Substitutions in an antibody Fv against a Microbacteriaceae nucleotidyltransferase

The target sequence is: MMLHDRVAVWLDERGVPRRLVYAGERYRVSDAPTVLPATPINEWTMHPTAGLGGGWRFQATTITGDCRVFDVRLDSARNEWVLVGTYE

The starting Fv is: VH: EVQLVQSGAEVKKPGDSLKISCKGSGYNFTSFWIGWVRQKPGKGLEWMGIIDPSDFDTRYSPSSLGQVSISVDKSISTAYLQWSSLKASDTAMYYCARAVVTEDYDEKAIIFVYWGQGTLVTVSS VL: QSVLTQPPSVSAAPGQKVTISCSGSNSNIGAAYVSWYQQLPETAPKLLIYENDQRLSGIPDRFSGSKSGTSATLGITGLQTGDEADYYCGTADSSGRIAVFGTGTKVTVL

A model of the two together, with the target as the first chain:
């Protein structure tokens, strides 16, 4: 099982991501985030995202315009966001 | 590389019309606001206005409202600042700048990240 | 109209520290993020600090920003002759629709 990076995520008043800090860089959400459904847990599989709640996919951009897609999920047991994927 | 290249210096007389330009390159032009900032000789920076090229949302400082027009042409990635009748007090350096605008509840910001080289406008009688 | 007040000038010897204050109100600095800009002689302004205290990539860590209440401060340590410039704070108003610059501060290296 691979560990996923912890990331700071800020939500708007509707609970939708608006910004993220990743690897010391500030990113601001620059699209309409899409919901990632919760990963089911069952006794037959131990997926890397197993036990994490629902999450979000969004595009976010730094102040200079560097742009990435982020997949994040909430580890509600620890009240921490986990980066489960990122793409340029 | 992100660049904002402005039109050349202008020497004008009071009453003349003028349109100066700011061409953006090295980025998606409609993804960022463009602001205009003037600097009169020996004075500080003064914000004039800002435009979102994606939807043409345009905002003016109180002193610029009704005095100048800000516009864009998306097809050539260019922003414009335009006067119908120049005054001697319009003598200044005019900068365009690519901006980030945030209006969220607790994160309000207008940040000018990349700047053009400036266009000197001299209006003399 | 609202303006952010800065001292007209500050000066210090090479290697020393200067601080530049930026004084506003609840309708600007108190409600919005502060940026700092450097304008070297005969050049366009350049962004140094955004979101109160974040250095733009490539800006040396001897430049620092902070905000408290309705005031902001730019600090420059290890002052160098290349730091002689005008410095401006900037922010938005409480609506997020109107930008405001400070009056500017000339930094002189003695």
């Amino acid at each position: 099982m691979m560990l996923h990076d912890r990331v700071a995520v800020w939500l708007d008043e509707r609970g939708v991501p608006r910004r993220l800090v990743y690897a010391g860089e500030r990113y601001r959400v620059s699209d309409a985030p899409t919901v990632l459904p919760a990963t089911p847990i069952n006794e037959w599989t131990m997926h890397p995202t197993a036990g994490l709640g629902g999450g979000w996919r969004f595009q976010a951009t730094t102040i200079t315009g560097d742009c990435r897609v982020f997949d994040v999920r909430l580890d509600s047991a620890r009240n921490e966001w986990v980066l489960v994927g990122t793409y340029e | 590389e992100v660049q904002l290249v402005q039109s050349g210096a202008e020497v004008k007389k009071p009453g003349d019309s003028l349109k100066i330009s700011c061409k953006g390159s090295g980025y998606n032009f409609t993804s960022f606001w463009i602001g205009w900032v003037r600097q009169k000789p020996g004075k500080g920076l003064e914000w004039m206005g800002i435009i979102d090229p994606s939807d043409f949302d345009t905002r003016y400082s109180p002193s610029s409202l009704g005095q100048v027009s800000i516009s864009v042409d998306k097809s050539i990635s260019t922003a414009y600042l335009q006067w119908s009748s120049l005054k001697a007090s319009d003598t200044a350096m005019y900068y365009c700048a690519r901006a980030v605008v945030t209006e969220d509840y607790d994160e309000k910001a207008i940040i000018f990240v990349y700047w053009g080289q400036g266009t000197l406008v001299t209006v003399s009688s | 109209q609202s303006v952010l007040t800065q001292p007209p000038s500050v000066s210090a010897a090479p290697g020393q520290k200067v601080t530049i204050s930026c004084s506003g109100s609840n309708s600007n600095i108190g409600a919005a993020y502060v940026s700092w800009y450097q304008q070297l002689p005969e050049t366009a302004p350049k962004l140094l600090i955004y979101e109160n205290d974040q250095r733009l990539s490539g800006i040396p860590d001897r430049f620092s920003g902070s905000k408290s209440g309705t005031s902001a401060t730019l600090g420059i340590t290890g002052l160098q002759t290349g730091d002689e410039a005008d410095y401006y704070c900037g922010t938005a108003d409480s609506s997020g629709r109107i930008a405001v610059f400070g009056t500017g501060t000339k930094v002189t290296v003695l």

The site lies mostly on strands, spanning Trp10 to Asp12, Arg18 to Val21, Gly24 to Arg28 and Thr61 to Gly65. Antibody residues carry H: or L: for the heavy or light chain and are numbered sequentially along each; unprefixed residues are the target's. All structures and binding effects here come from computation, not experiment.

1. H:Asp106 forms a salt bridge with Arg18, while H:Val113 and L:Tyr50 rest against Ile63. Do H:D106L, H:V113M and L:Y50I bring a predicted gain, loss or no change? A large loss. No reliable pose emerges, so we cannot tell which substitution is responsible, and the start remains the running best.

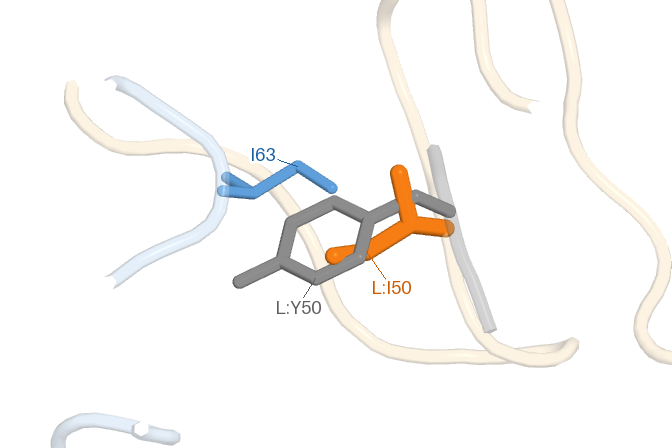
L:Y50I beside Ile63, overlaid on the starting pose, with the old side chain gray, the new one orange and target residues blue. Dashes in these pictures mark polar contacts in a single prediction; the text counts only contacts that most of the models share.

2. In CDR-H3, H:Thr102 touches Arg28, and H:Glu107 pairs with Arg18, Arg19 and Arg28. Should we expect H:T102D with H:E107W to bind better or worse? Better, and both carry forward. H:Asp102 bridges Arg19 and Arg28, and H:Trp107 lies against Arg18 and Arg19, though H:Asp106 loses its salt bridge. Plausibly the aspartate takes over the charge pairing while the indole adds a broad contact surface.

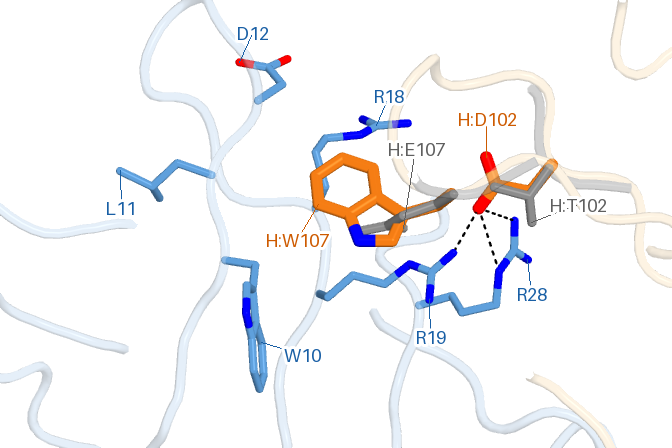
H:E107W and H:T102D near Arg18, Arg19 and Arg28.

3. H:Phe32 in CDR-H1 meets Gly65; L:Arg97 has no lasting target contact. With H:F32W and L:R97K, is modelled binding tightened or loosened? Seemingly neither, and the running best stays. The larger ring also reaches Thr61, without evident benefit, and the lysine makes no stable contact either.

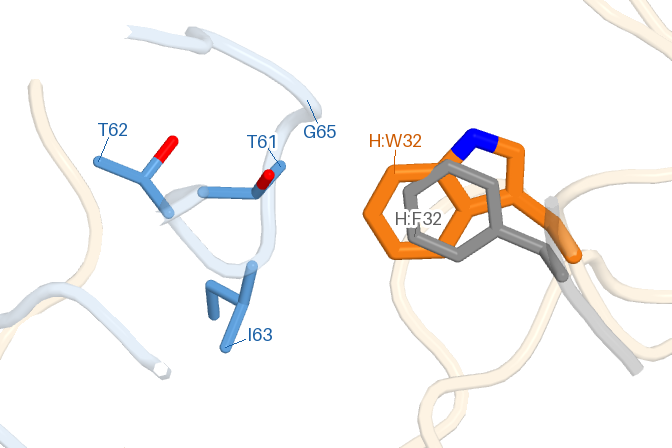
H:F32W beside Thr61, Ile63 and Gly65.

4. H:Phe32 touches Gly65, H:Arg98 hydrogen-bonds to the Thr64 backbone, and H:Asp102 pairs with Arg19 and Arg28. How does a design with H:F32Y, H:R98V and H:D102L stack up in the prediction? Far behind the running best. The tyrosine bonds to the Gly65 backbone and the loop finds new contacts at Arg18, Asp12 and Glu13. But valine and leucine cannot supply the old hydrogen bond and salt bridges, which probably matter more.

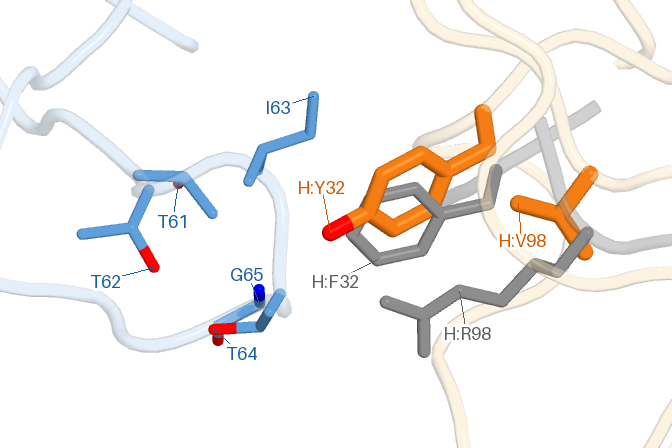
H:F32Y and H:R98V near Ile63, Thr64 and Gly65.

5. H:Phe32 sits on Gly65, H:Asp104 pairs with Arg18, and L:Tyr33 grazes Arg19. Which is predicted to bind more tightly, the running best or a design with H:F32W, H:D104M and L:Y33H? The new design, and all three are kept. H:Met104 nestles against Trp10, Leu11, Arg18 and Arg19, while H:Trp107 leaves Arg18 and gains Trp10 and Val21. H:Trp32 covers Thr61, Ile63 and Gly65, H:Arg98 switches to the Ile63 backbone, and L:His33 only brushes Arg26. Wider nonpolar contact seems to outweigh a salt bridge, though no substitution can take sole credit.

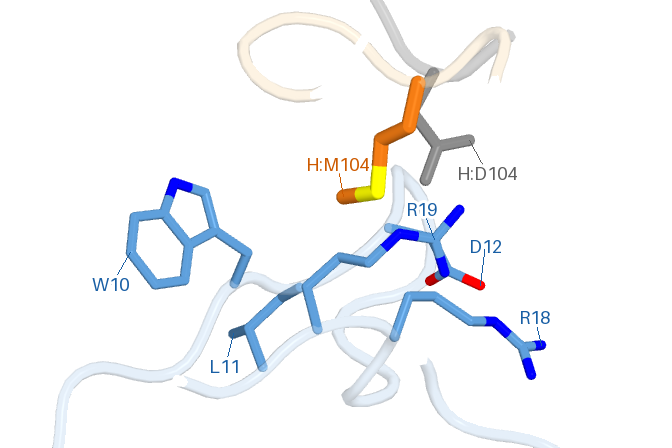
H:D104M among Trp10, Leu11, Arg18 and Arg19, with the old binder overlaid on the new pose.

6. H:Tyr114 lies against Thr64, L:His33 brushes Arg26, and L:Tyr50 meets Ile63. Is a gain or a loss computed for H:Y114E, L:H33K and L:Y50R? A large loss, with no dependable pose. Adding positive charges near an arginine-rich surface may be repulsive, and two aromatic contacts are given up as well.

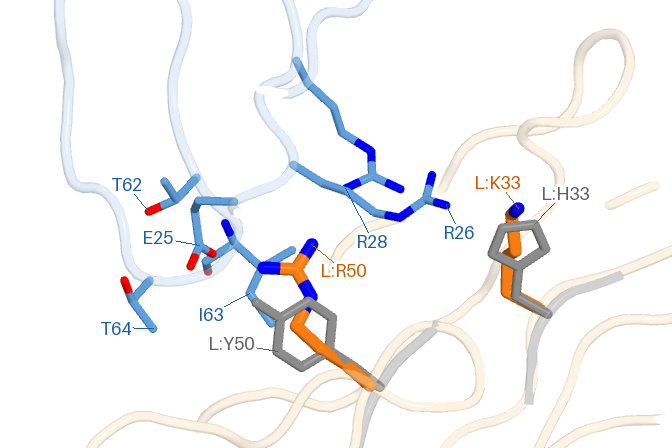
L:Y50R and L:H33K near Arg26, Arg28 and Ile63, overlaid on the earlier pose.

7. H:Trp32 covers Thr61, Ile63 and Gly65; H:Met104 touches Trp10, Leu11, Arg18 and Arg19; H:Trp107 spans Trp10, Arg19, Val21, Arg26 and Arg28. Would you expect better or worse binding from H:W32F, H:M104D and H:W107F? Worse; predicted binding drops. H:Phe32 keeps only Gly65, H:Phe107 only Trp10 and Arg19, and H:Asp104 pairs with Arg19. That salt bridge apparently cannot repay the lost packing.

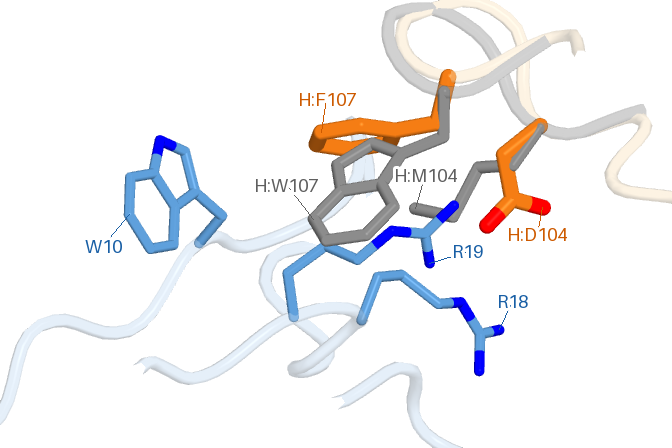
H:W107F and H:M104D near Trp10, Arg18 and Arg19, with the old binder overlaid on the new pose.

8. H:Tyr105 in CDR-H3 makes no consistent contact with the target. Does H:Y105D tighten or loosen modelled binding? It tightens it, by the look of it, and becomes part of the running best. The aspartate has no stable partner either, so contacts do not explain the gain. Longer-range attraction to the target's arginines, or an effect on loop shape, is possible.

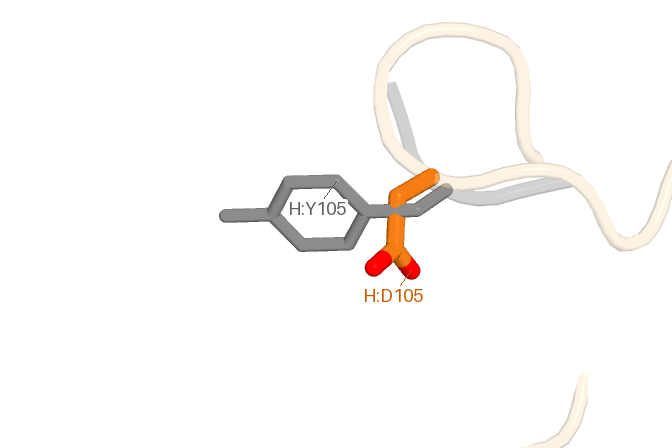
H:Y105D, with no target residue close enough to be drawn.

9. H:Met104 and H:Trp107 share Trp10 and Arg19, with the tryptophan also spanning Leu20, Val21, Arg26 and Arg28. Where does a design with H:M104D and H:W107N stand on predicted binding? Behind the running best. H:Asn107 touches only Arg19, which now pairs with H:Asp104 and H:Asp106 instead of H:Asp102. Small polar side chains likely leave too much nonpolar surface uncovered.

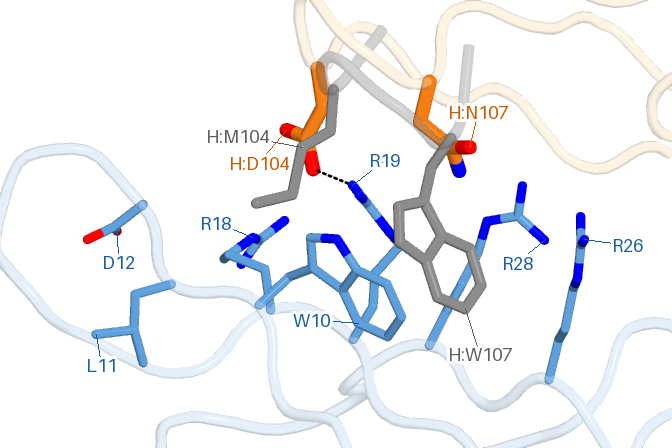
H:W107N and H:M104D near Trp10, Leu11, Arg18 and Arg19.

10. H:Trp107 reaches from Trp10 across to Arg28. Compare H:W107Y with the running best: which is modelled as the tighter binder? The running best, by a wide margin. Tyrosine retains only Arg19. H:Met104 also loses Trp10, and H:Trp32 and H:Arg98 lose Ile63, suggesting that the indole helps seat the whole interface.

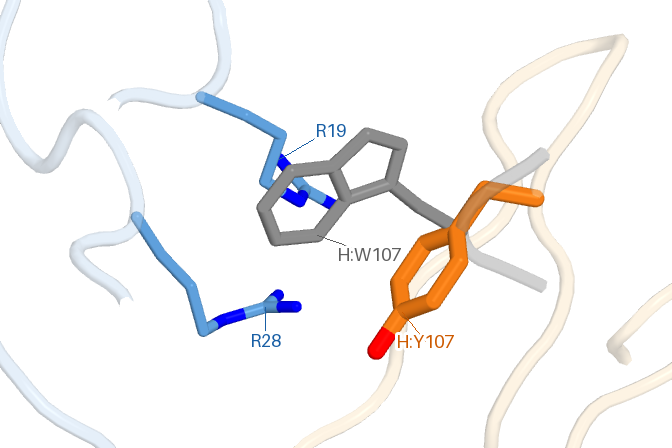
H:W107Y beside Arg19 and Arg28, with the old binder overlaid on the new pose.

11. H:Ile111 and H:Val113 press on Ile63, and H:Tyr114 skims Thr64. Gain, loss or no change in the prediction from H:I111L, H:V113L and H:Y114F? Loss. H:Leu111 hardly reaches Ile63, H:Leu113 shifts to Thr64, and H:Phe114 has no lasting contact. All three are conservative, so the fit around Ile63 seems to depend on shape as well as hydrophobicity.

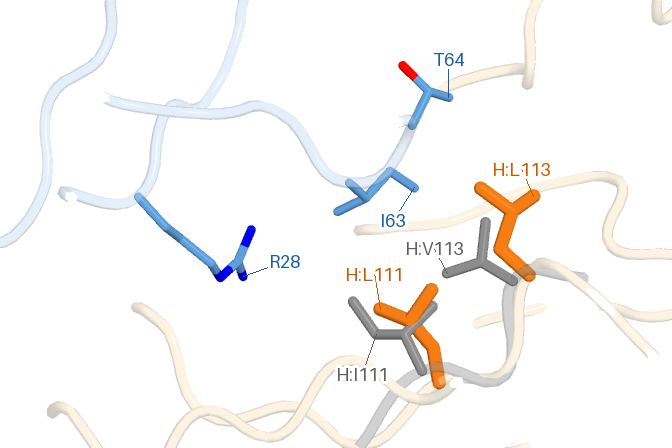
H:V113L and H:I111L near Arg28, Ile63 and Thr64.

12. Return to H:Trp107, lying across Trp10, Arg19 to Val21, Arg26 and Arg28. Is H:W107F on its own expected to bind better or worse? Worse. Phenylalanine holds just Trp10 and Arg19, while H:Asp102 stops packing against Arg28 and L:Glu51 against Arg26. A single ring appears too small for this surface. The penalty is milder than with tyrosine, whose hydroxyl may fit poorly here.

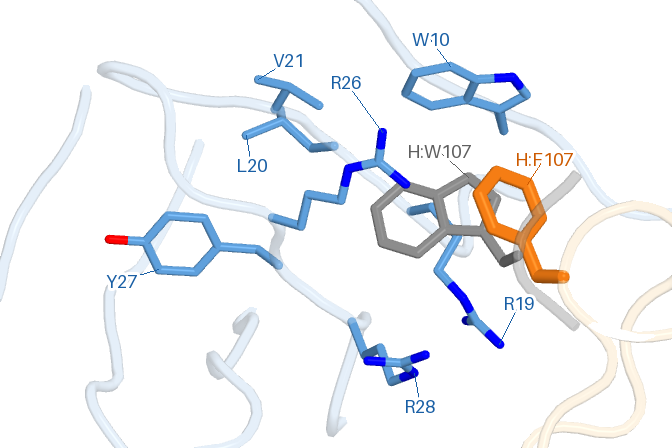
H:W107F near Trp10, Arg19, Val21 and Arg26.

13. H:Trp32 lies over Thr61, Ile63 and Gly65. With H:W32S, is computed binding tightened or loosened? Loosened, it seems. Serine makes no stable contact, and H:Arg98 loses its bond to the Ile63 backbone. Since phenylalanine and tryptophan looked equivalent in design 3, having a large ring here may matter more than which ring it is.

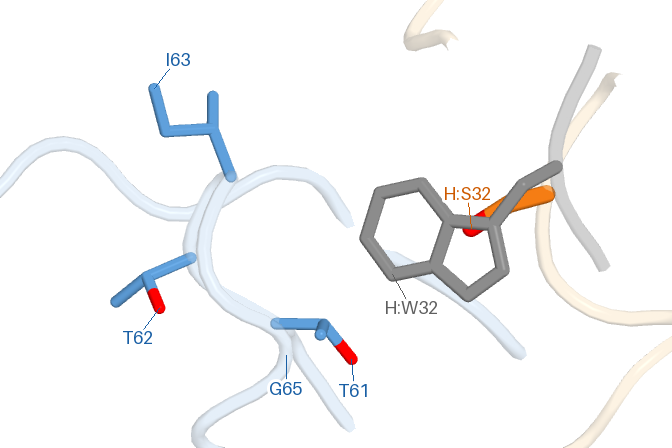
H:W32S beside Thr61, Ile63 and Gly65.

14. H:Asp102 bridges Arg19 and Arg28 and sits snugly against the latter. How does H:D102E stack up against the running best on predicted binding? Far behind it. Both salt bridges survive, and packing merely moves from Arg28 to Arg19, so the contacts hardly explain the size of the drop. Perhaps the extra methylene strains the loop.

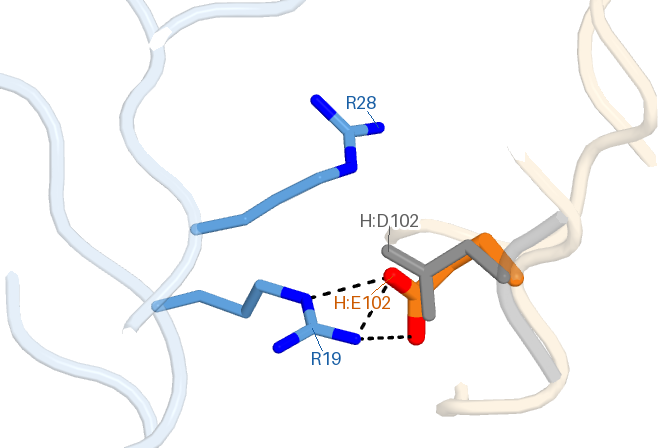
H:D102E with Arg19 and Arg28.

15. H:Asp102 holds Arg19 and Arg28, H:Trp107 covers its broad patch, and L:Tyr50 meets Ile63. Which should bind more tightly in the model, the running best or a design with H:D102S, H:W107F and L:Y50T? The running best, by far; the variant has no credible pose. H:W107F alone cost less, so losing the charge, the tyrosine or both probably adds to the damage.

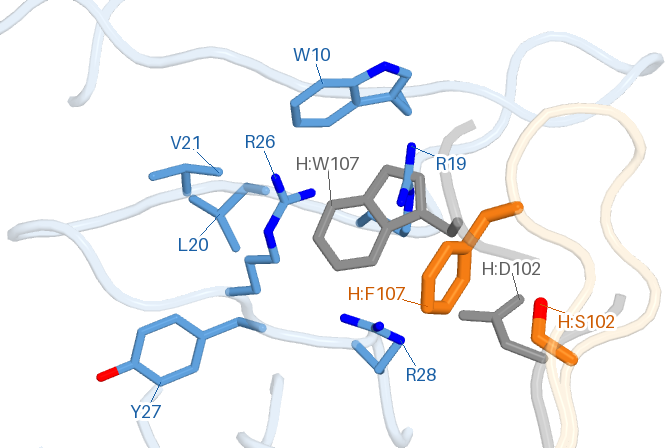
H:W107F and H:D102S near Trp10, Arg19, Arg26 and Arg28.

16. H:Trp107 spans Trp10 to Arg28, H:Ile111 touches Ile63, and L:Glu51 pairs with Arg26 and Arg28. Do H:W107Y, H:I111D and L:E51D give a predicted gain or loss? A large loss. H:Tyr107 touches Arg19 and hydrogen-bonds to Arg26, H:Asp111 sets a charge against nonpolar Ile63, and the shorter L:Asp51 loses its bridge to Arg28. H:W107Y was very costly alone, so the share of the other two is unclear.

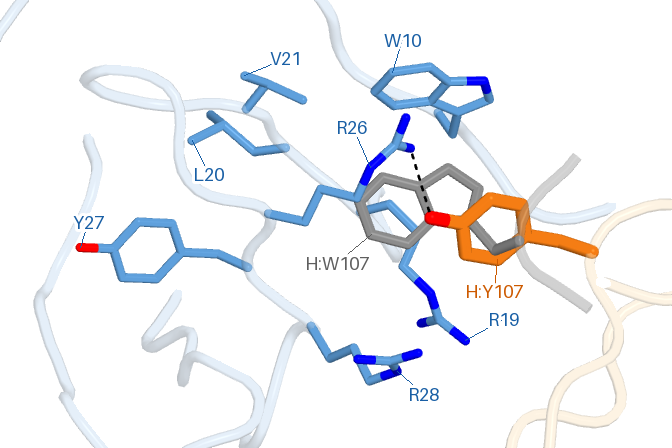
H:W107Y near Trp10, Arg19, Val21 and Arg26.

The best overall is design 8, carrying H:F32W, H:T102D, H:D104M, H:Y105D, H:E107W and L:Y33H. It is predicted to bind far better than the start, with moderate confidence in the modelled interface.

Its sequence is: VH: EVQLVQSGAEVKKPGDSLKISCKGSGYNFTSWWIGWVRQKPGKGLEWMGIIDPSDFDTRYSPSSLGQVSISVDKSISTAYLQWSSLKASDTAMYYCARAVVDEMDDWKAIIFVYWGQGTLVTVSS VL: QSVLTQPPSVSAAPGQKVTISCSGSNSNIGAAHVSWYQQLPETAPKLLIYENDQRLSGIPDRFSGSKSGTSATLGITGLQTGDEADYYCGTADSSGRIAVFGTGTKVTVL

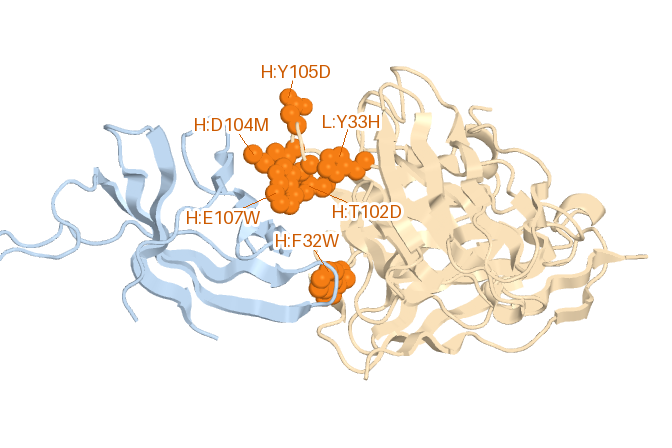
The final complex, with the target pale blue, the binder pale orange and side chains that differ from the start as orange spheres.

What does this target want from a binder? The predictions favor nonpolar cover around Trp10 and Val21, combined with well-placed acids for the arginines. That means tryptophan at H:107 and aspartate specifically at H:102, facing Arg19 and Arg28. Methionine at H:104 and glutamate at L:51 also look preferable, though neither is tested alone. Aspartate at H:105 helps without direct contact.

Around Ile63, the predictions favor a large aromatic at H:32 and retaining H:Arg98 for its backbone hydrogen bond, with H:Val100, H:Ile111, H:Val113 and L:Tyr50 packed against the isoleucine. Every design replacing L:Tyr50 loses a reliable pose, although each has other substitutions too. The predictions argue against shrinking H:Trp107, lengthening or neutralizing H:Asp102, and, more tentatively, adding positive charge near the arginines or any charge against Ile63.